Side-chain replacements in a minibinder against a Nocardioidaceae metallopeptidase

The target was a metallopeptidase family protein from a Nocardioidaceae bacterium.

Target sequence, possibly one domain of the protein: MLPGPLSPDARAAGPTSREEFDELVLSLVDRLGGRLEAELADVEFGTEDVPQVPTDWIDEPVPFGSHVRAGNRTPARIVLFRRPIEARTNTRLERAALVNEVLVEHIADLLGRDPAEIDP

Starting minibinder sequence: SSSYEYYVIYELELEVYRNGKLVGVFRVRADEDADLDDVFDAILSLFDDDPEDYKVEVVGLRRIFKRRR

Folding the sequences together gives this model.
Amino acid sequence: MLPGPLSPDARAAGPTSREEFDELVLSLVDRLGGRLEAELADVEFGTEDVPQVPTDWIDEPVPFGSHVRAGNRTPARIVLFRRPIEARTNTRLERAALVNEVLVEHIADLLGRDPAEIDP
Amino acid sequence: SSSYEYYVIYELELEVYRNGKLVGVFRVRADEDADLDDVFDAILSLFDDDPEDYKVEVVGLRRIFKRRR
């Protein structure tokens, strides 16, 4: 993968923290999609480093992800927030578990199913 | 690693300041090979004053993964 113009440092020889997070998210999306291919075919997945919160978001927890339902011409979308997830986790295993939990929660809500139906 | 091929679409939220005051908020969609300086230049061309009077801050950058068909 060539570094893009939006990368903060084009000199990196290995994957950046952001690239590692994105690969983790996509690997888990692919795993869940193996069971839910038809249900997730029209769902977009994305990442963002920091959520946009109102300026009066003082005593509320910072979200790990968000989703929007499909509109007339827009797909359903799930976005995970990298920095809150990385701040809550210390190991790659912990991070994968939290990313998976966030994905399952948002997918379950979008599909109107129990989380156990998404990832038994 | 992922078993699907993906490409990235960037969704940017930008704030433009003049002399420390917010004068504009923009949402821009760019493909993965976009030049950020070209995006800034295009936004700043919407304003009448010297570009040096303005500062563009990226306040949101979202990466949307698209599967290749």
């Amino acid at each position: 993968m060539l570094p893009g113009p939006l990368s903060p440092d084009a000199r990196a020889a290995g994957p950046t923290s952001r690239e590692e997070f994105d690969e983790l998210v996509l690997s888990l999306v692919d795993r869940l999609g193996g069971r839910l291919e038809a249900e997730l075919a029209d769902v977009e997945f994305g990442t963002e480093d920091v959520p946009q919160v109102p300026t009066d978001w003082i005593d509320e927890p910072v979200p790990f992800g968000s989703h929007v339902r499909a509109g007339n011409r827009t797909p359903a979308r799930i976005v995970l927030f990298r920095r809150p997830i990385e701040a809550r986790t210390n190991t790659r295993l912990e991070r994968a578990a939290l990313v998976n939990e966030v994905l399952v929660e948002h997918i379950a809500d979008l599909l109107g199913r129990d989380p156990a139906e998404i990832d038994p | 690693s992922s078993s699907y091929e993906y490409y990235v679409i960037y969704e940017l939220e930008l704030e433009v300041y003049r002399n420390g005051k917010l004068v504009g908020v923009f949402r821009v969609r760019a493909d993965e090979d976009a030049d950020l300086d070209d995006v800034f230049d295009a936004i700043l061309s919407l304003f009448d004053d010297d570009p040096e009077d303005y500062k563009v801050e990226v306040v949101g950058l979202r990466r949307i993964f698209k599967r290749r068909r």

Every structure and every verdict on binding here came from computation, not from experiment.

The first step made the binder replacements D33Y, D35T, L36E and R63E, and predicted binding was essentially unchanged. R63, in the binder's third strand, had formed salt bridges with target D22 and D49 while lying near the like charges of target R18 and R82. E63 paired with R18 instead and lay near D22, so either charge met both attraction and repulsion. The backbone hydrogen bond to target T47 survived. Helix residue 36 lost its packing on target L6, and loop positions 33 and 35 made no lasting contact. The starting design remained the template, the best design so far and the basis for the next step.

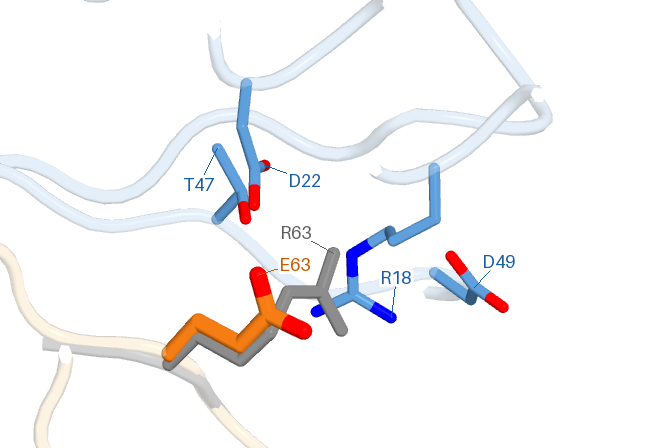
R63E beside target R18, D22, T47 and D49, with the old side chain gray, the new one orange and target residues blue. Only one of the repeated predictions is pictured each time, with dashes for its possible hydrogen bonds; the discussion ignores those that don't recur across predictions.

L61M, R63K and R67P, all in the third strand, also left predicted binding about level. K63 kept the links to target D22 and the T47 backbone but not to D49, M61 only grazed the target, and P67 packed on target E44. The binder shifted, gaining contacts through its Y4 and E13 and losing others through Y6 and L36, changes that may have cancelled. The template was retained.

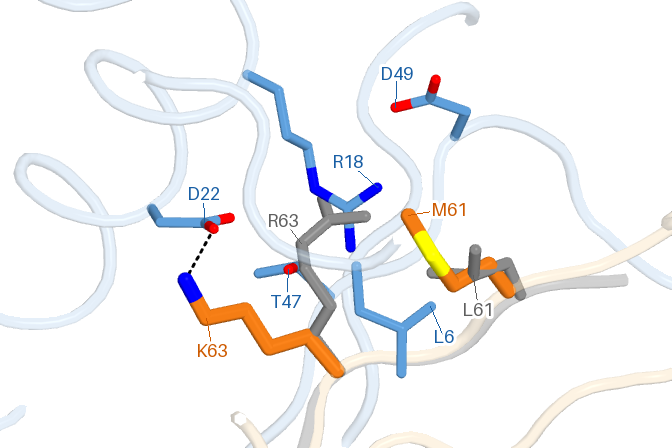
R63K and L61M with target L6, R18, D22, T47 and D49.

I64Q, F65L and K66A brought a large predicted loss and were discarded. In the template, I64 lay against target E44 and R77, and K66 formed a salt bridge with E44. F65 packed on target D22, L26 and F45 through T47, and its backbone bonded to F45. The variant could not be placed reliably, but losing an aromatic ring, a nonpolar neighbor and a charge pair together plausibly undermined this stretch.

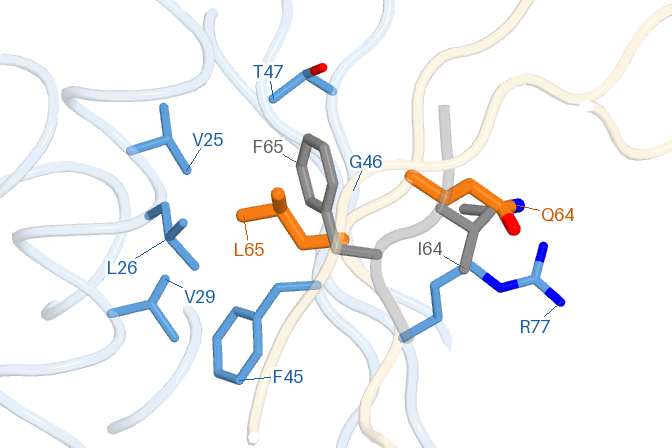
F65L and I64Q near target L26, F45, G46, T47 and R77.

With L36I, I64L and F65Y, predicted binding was weaker, and the template stood. No dependable model of the complex emerged. The isomer swaps changed the branching of side chains that had rested on target L6 (position 36) and on E44 and R77 (position 64). The added hydroxyl at 65 may have fitted poorly near target L26, although its effect was not isolated.

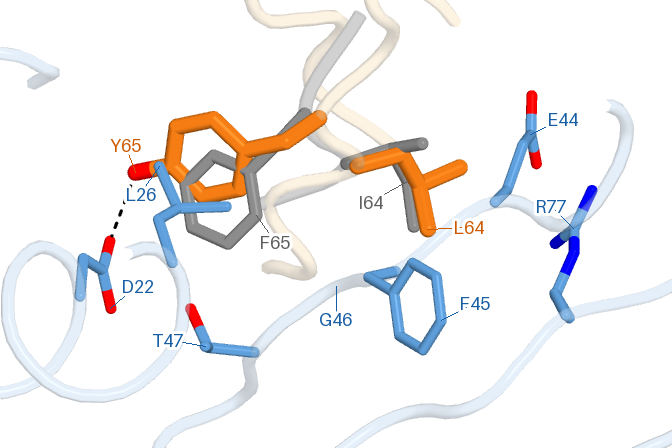
F65Y and I64L near target D22, L26, E44, F45 and R77.

The combination Y10W, I64F and K66R gave a large predicted loss and was dropped. It enlarged side chains that had met target L6, the E44 and R77 pair, and E44, respectively. Without a trustworthy binding geometry, the loss could not be assigned to any one of them.

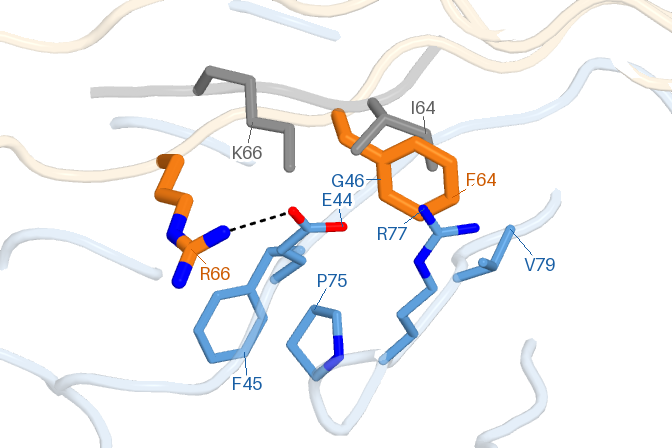
I64F and K66R near target E44, F45, G46, R77 and V79.

S2V and R62K produced a predicted gain and defined a new template. K62 preserved the arginine's packing on target E48 and V79 and its salt bridge with E48, but no longer put a positive charge close to target R77. Relief of that repulsion was a plausible cause. In the N-terminal loop, V2 gave up the serine's hydrogen bond to target D30, and its share in the result was unresolved.

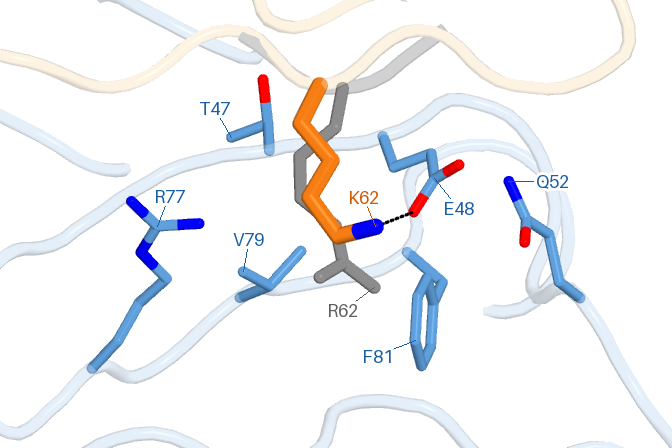
R62K among target E48, Q52, R77 and V79.

Predicted binding was stronger again after S3L, F40I, L46R and L61V, and all were carried forward. The contacts did not explain the gain. Loop residue L3 and helix residues I40 and R46 had no persistent partner on the target, while V61, much like the leucine, only brushed target T47 through D49.

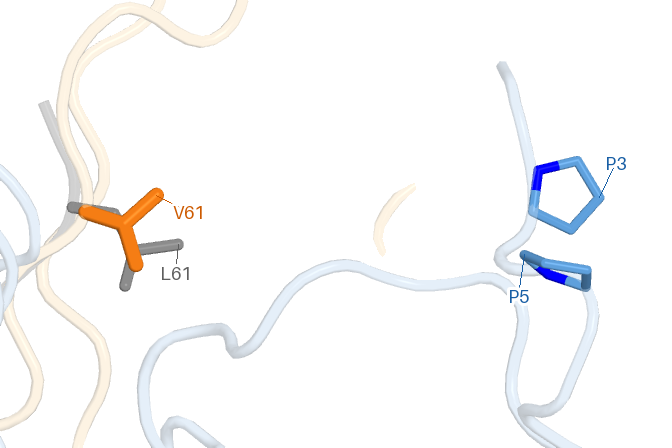
L61V with target P3 and P5.

E13F with R63K led to a predicted loss, so neither was kept. F13, in the first strand, packed on target Q52, while the backbone hydrogen bond from binder V59 to Q52 disappeared. K63 still paired with target D22 but lacked the arginine's packing on R18 and D22, and binder F65 lost its packing on target F45. Since K63 had been tolerated in an earlier combination, the ring at 13 may have contributed.

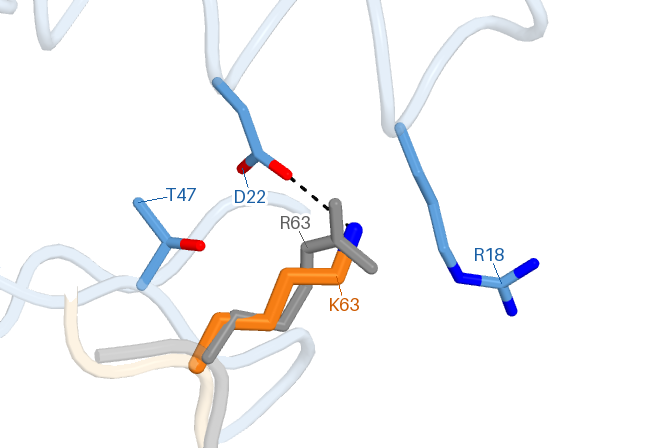
R63K beside target R18, D22 and T47.

Predicted binding was much weaker with L3K, E13I, R63Y and K66M, which were rejected. No credible placement was found. Tyrosine and methionine could not maintain the salt bridges from binder positions 63 and 66 to target D22 and E44, a possible cause, whereas positions 3 and 13 had made little or no contact.

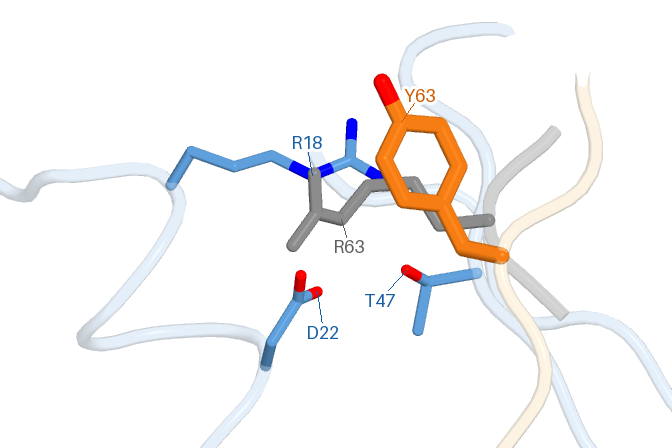
R63Y beside target R18, D22 and T47.

A large predicted loss followed E11G and V61P, leaving the template in place. The variant's position on the target was uncertain. Glycine removed the side chain that had formed a salt bridge with target R77, and proline removed a backbone NH from the third strand. Both residues tend to destabilize β-sheets, so the binder's own structure may have suffered too.

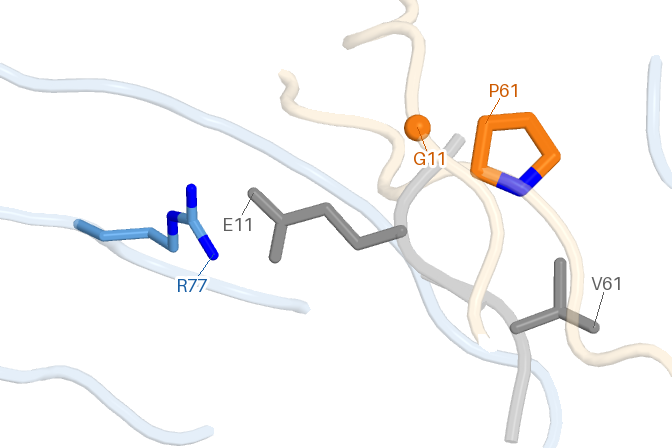
V61P and E11G, laid onto the earlier design's pose, with target R77.

G60S and R67K yielded a predicted gain and entered the template. G60 had scarcely reached target E48 and Q52, whereas S60 hydrogen-bonded to E48. A small hydroxyl donor suited that carboxylate and was the likelier contributor, since position 67 had no stable contact before or after. Binder V2 now packed on target D30, although hydrogen bonds from binder Y6 to D30 and from V59 to target Q52 were lost.

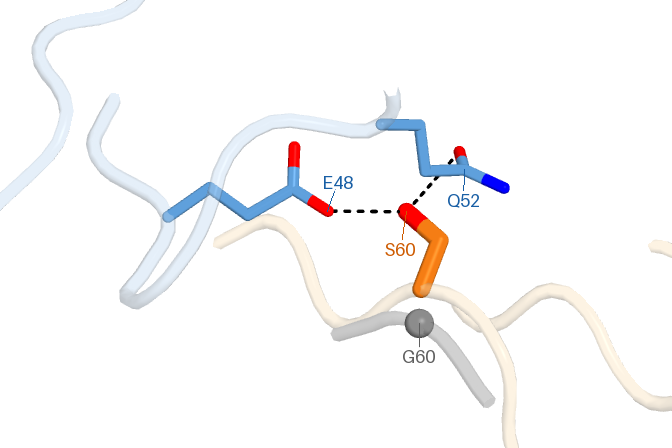
G60S beside target E48 and Q52.

The replacements I64F, K66H and R69Q made predicted binding stronger and were adopted. I64 had covered target E44 and R77, and F64 extended this packing to F45, G46 and V79. A flat ring probably suited the surface left open by the target glycine. H66 exchanged the salt bridge with E44 for a hydrogen bond and packing, while Q69 stayed clear of the target. Binder V2 and L3 gained packing on target E23 and D22, and Y6 recovered its bond to D30, though F65 lost packing on F45. I64F had earlier been part of a large predicted loss, which suggested that its companions, Y10W and K66R, or the older template had been responsible.

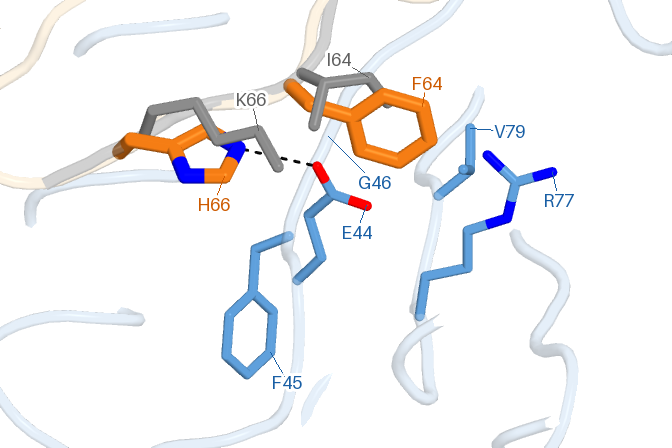
I64F and K66H with target E44, F45, G46, R77 and V79.

L3R, E5M, Y10S and K62H caused a large predicted loss and were set aside. L3 had by now settled against target E19, D22 and E23, but R3 merely skimmed target L26. H62 hydrogen-bonded to target E48 yet lost the salt bridge and the packing on V79. Binder S60 also lost its bond to E48, V2 its packing on E23, and R29 its salt bridge with target E44. These losses apparently outweighed removing the repulsion between binder E5 and target D30. Position 10 had no regular contact in either form.

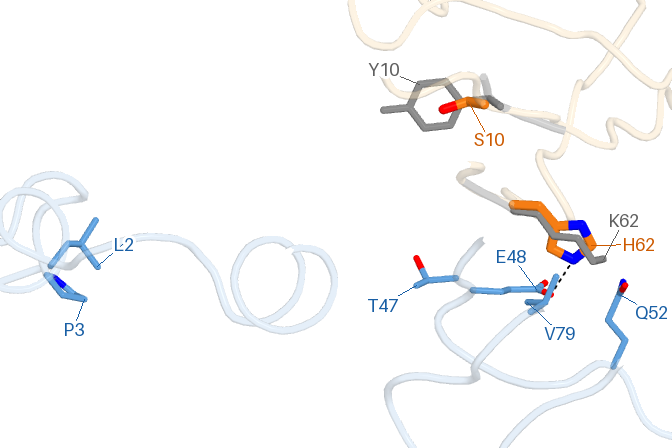
K62H and Y10S with target L2, P3, E48, Q52 and V79.

For L3Y, Y10F, F64S and K67R, predicted binding was far weaker, and the template was unaltered. No convincing complex was obtained. Serine could hardly have covered the surface beneath F64, making it a reasonable suspect. However, the step also altered L3 on the target helix and K67, which in this template formed a salt bridge with target D30.

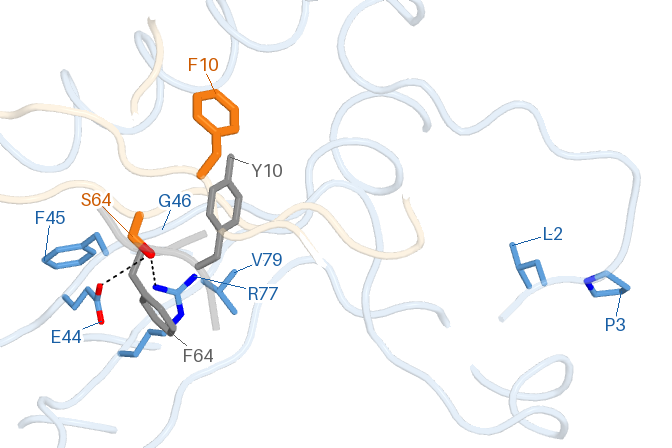
F64S and Y10F with target L2, P3, E44, G46, R77 and V79.

Pairing R63H with F64Y resulted in a large predicted loss, and both were abandoned. H63 hydrogen-bonded to target R18 and D22 and kept the backbone bond to T47, but lost the salt bridges to D22 and D49. Y64 retained most of the ring's packing, except on target F45. Binder V2, L3 and S60 also lost packing, suggesting that the disturbance spread along the interface.

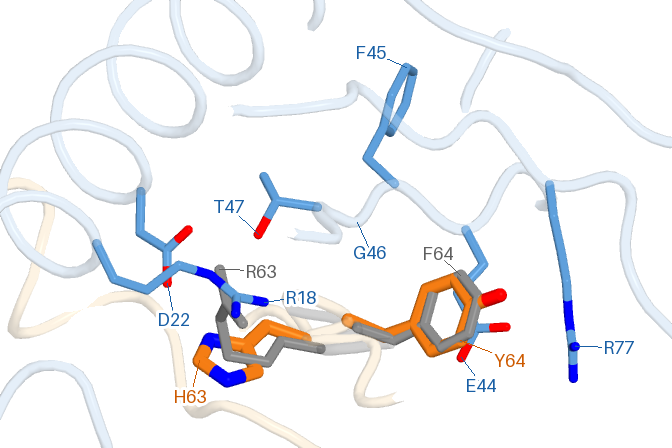
R63H and F64Y with target R18, D22, E44, F45, T47 and R77.

S60D and K67E weakened predicted binding sharply and were not retained. S60 had hydrogen-bonded to target E48 and Q52, and K67 had paired with target D30. Although the variant could not be modelled in place with confidence, each replacement would have set a carboxylate beside a target carboxylate, making repulsion a likely explanation.

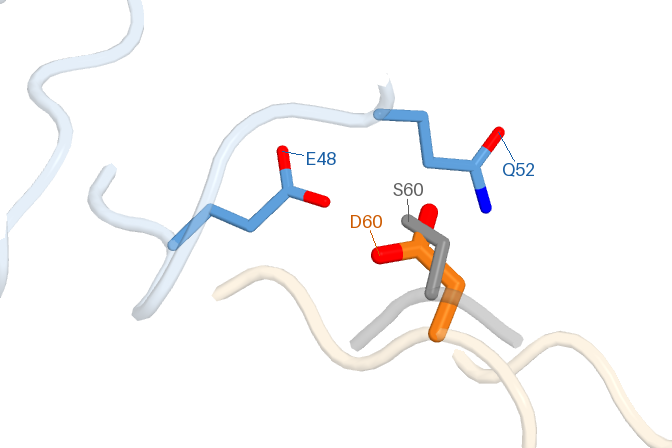
S60D beside target E48 and Q52.

Y10F and K55D made no appreciable difference to predicted binding, and the template stayed. F10 picked up packing on target L6, while position 55, in the third strand, remained out of contact. An added nonpolar contact thus did not guarantee a predicted gain.

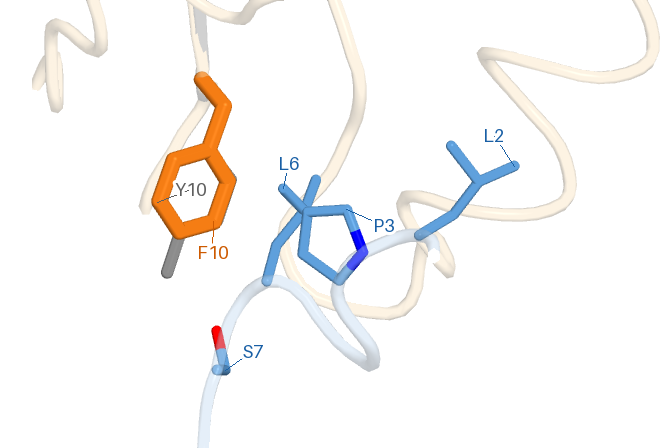
Y10F near target L2, P3, L6 and S7.

The best design overall was the template completed by I64F, K66H and R69Q. It also carried S2V, S3L, F40I, L46R, G60S, L61V, R62K and R67K. Its interface was modelled with confidence, and its predicted binding was much stronger than that of the starting design.

Final minibinder sequence: SVLYEYYVIYELELEVYRNGKLVGVFRVRADEDADLDDVIDAILSRFDDDPEDYKVEVVSVKRFFHKRQ

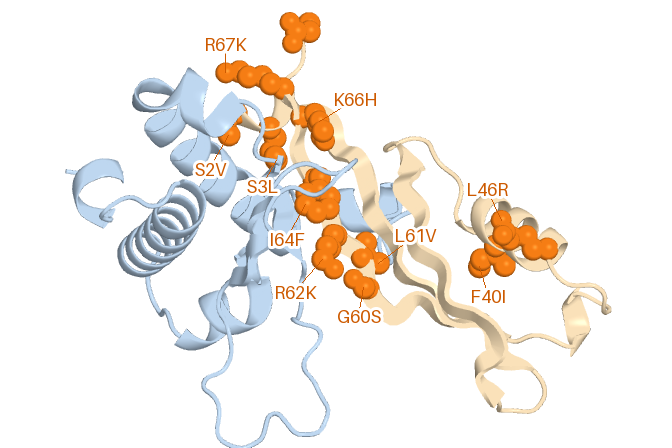
The whole final complex, with the target pale blue, the binder pale orange and side chains that differ from the start as orange spheres.

The predictions favored a binder strand running alongside target residues E44 to E48, with backbone hydrogen bonds from binder positions 63 and 65 to target T47 and F45. Along it, they favored a small hydroxyl at 60 and lysine at 62 for target E48, phenylalanine at 64 over G46 and V79, phenylalanine at 65 against L26, histidine at 66 for E44, and lysine at 67 for D30. Arginine served at 63 beside target D22 and D49, although glutamate and lysine were each tolerated in one combination. Away from this strand, binder V2, L3 and Y6 supplied packing on the target helix, and binder E11 paired with target R77.

The predictions disfavored combinations that put acids at 60 and 67, small or hydroxyl-bearing side chains at 64, substitutes for F65, tyrosine or histidine at 63, or glycine and proline at 11 and 61. Because every step combined replacements, these preferences for individual residues remained inferences.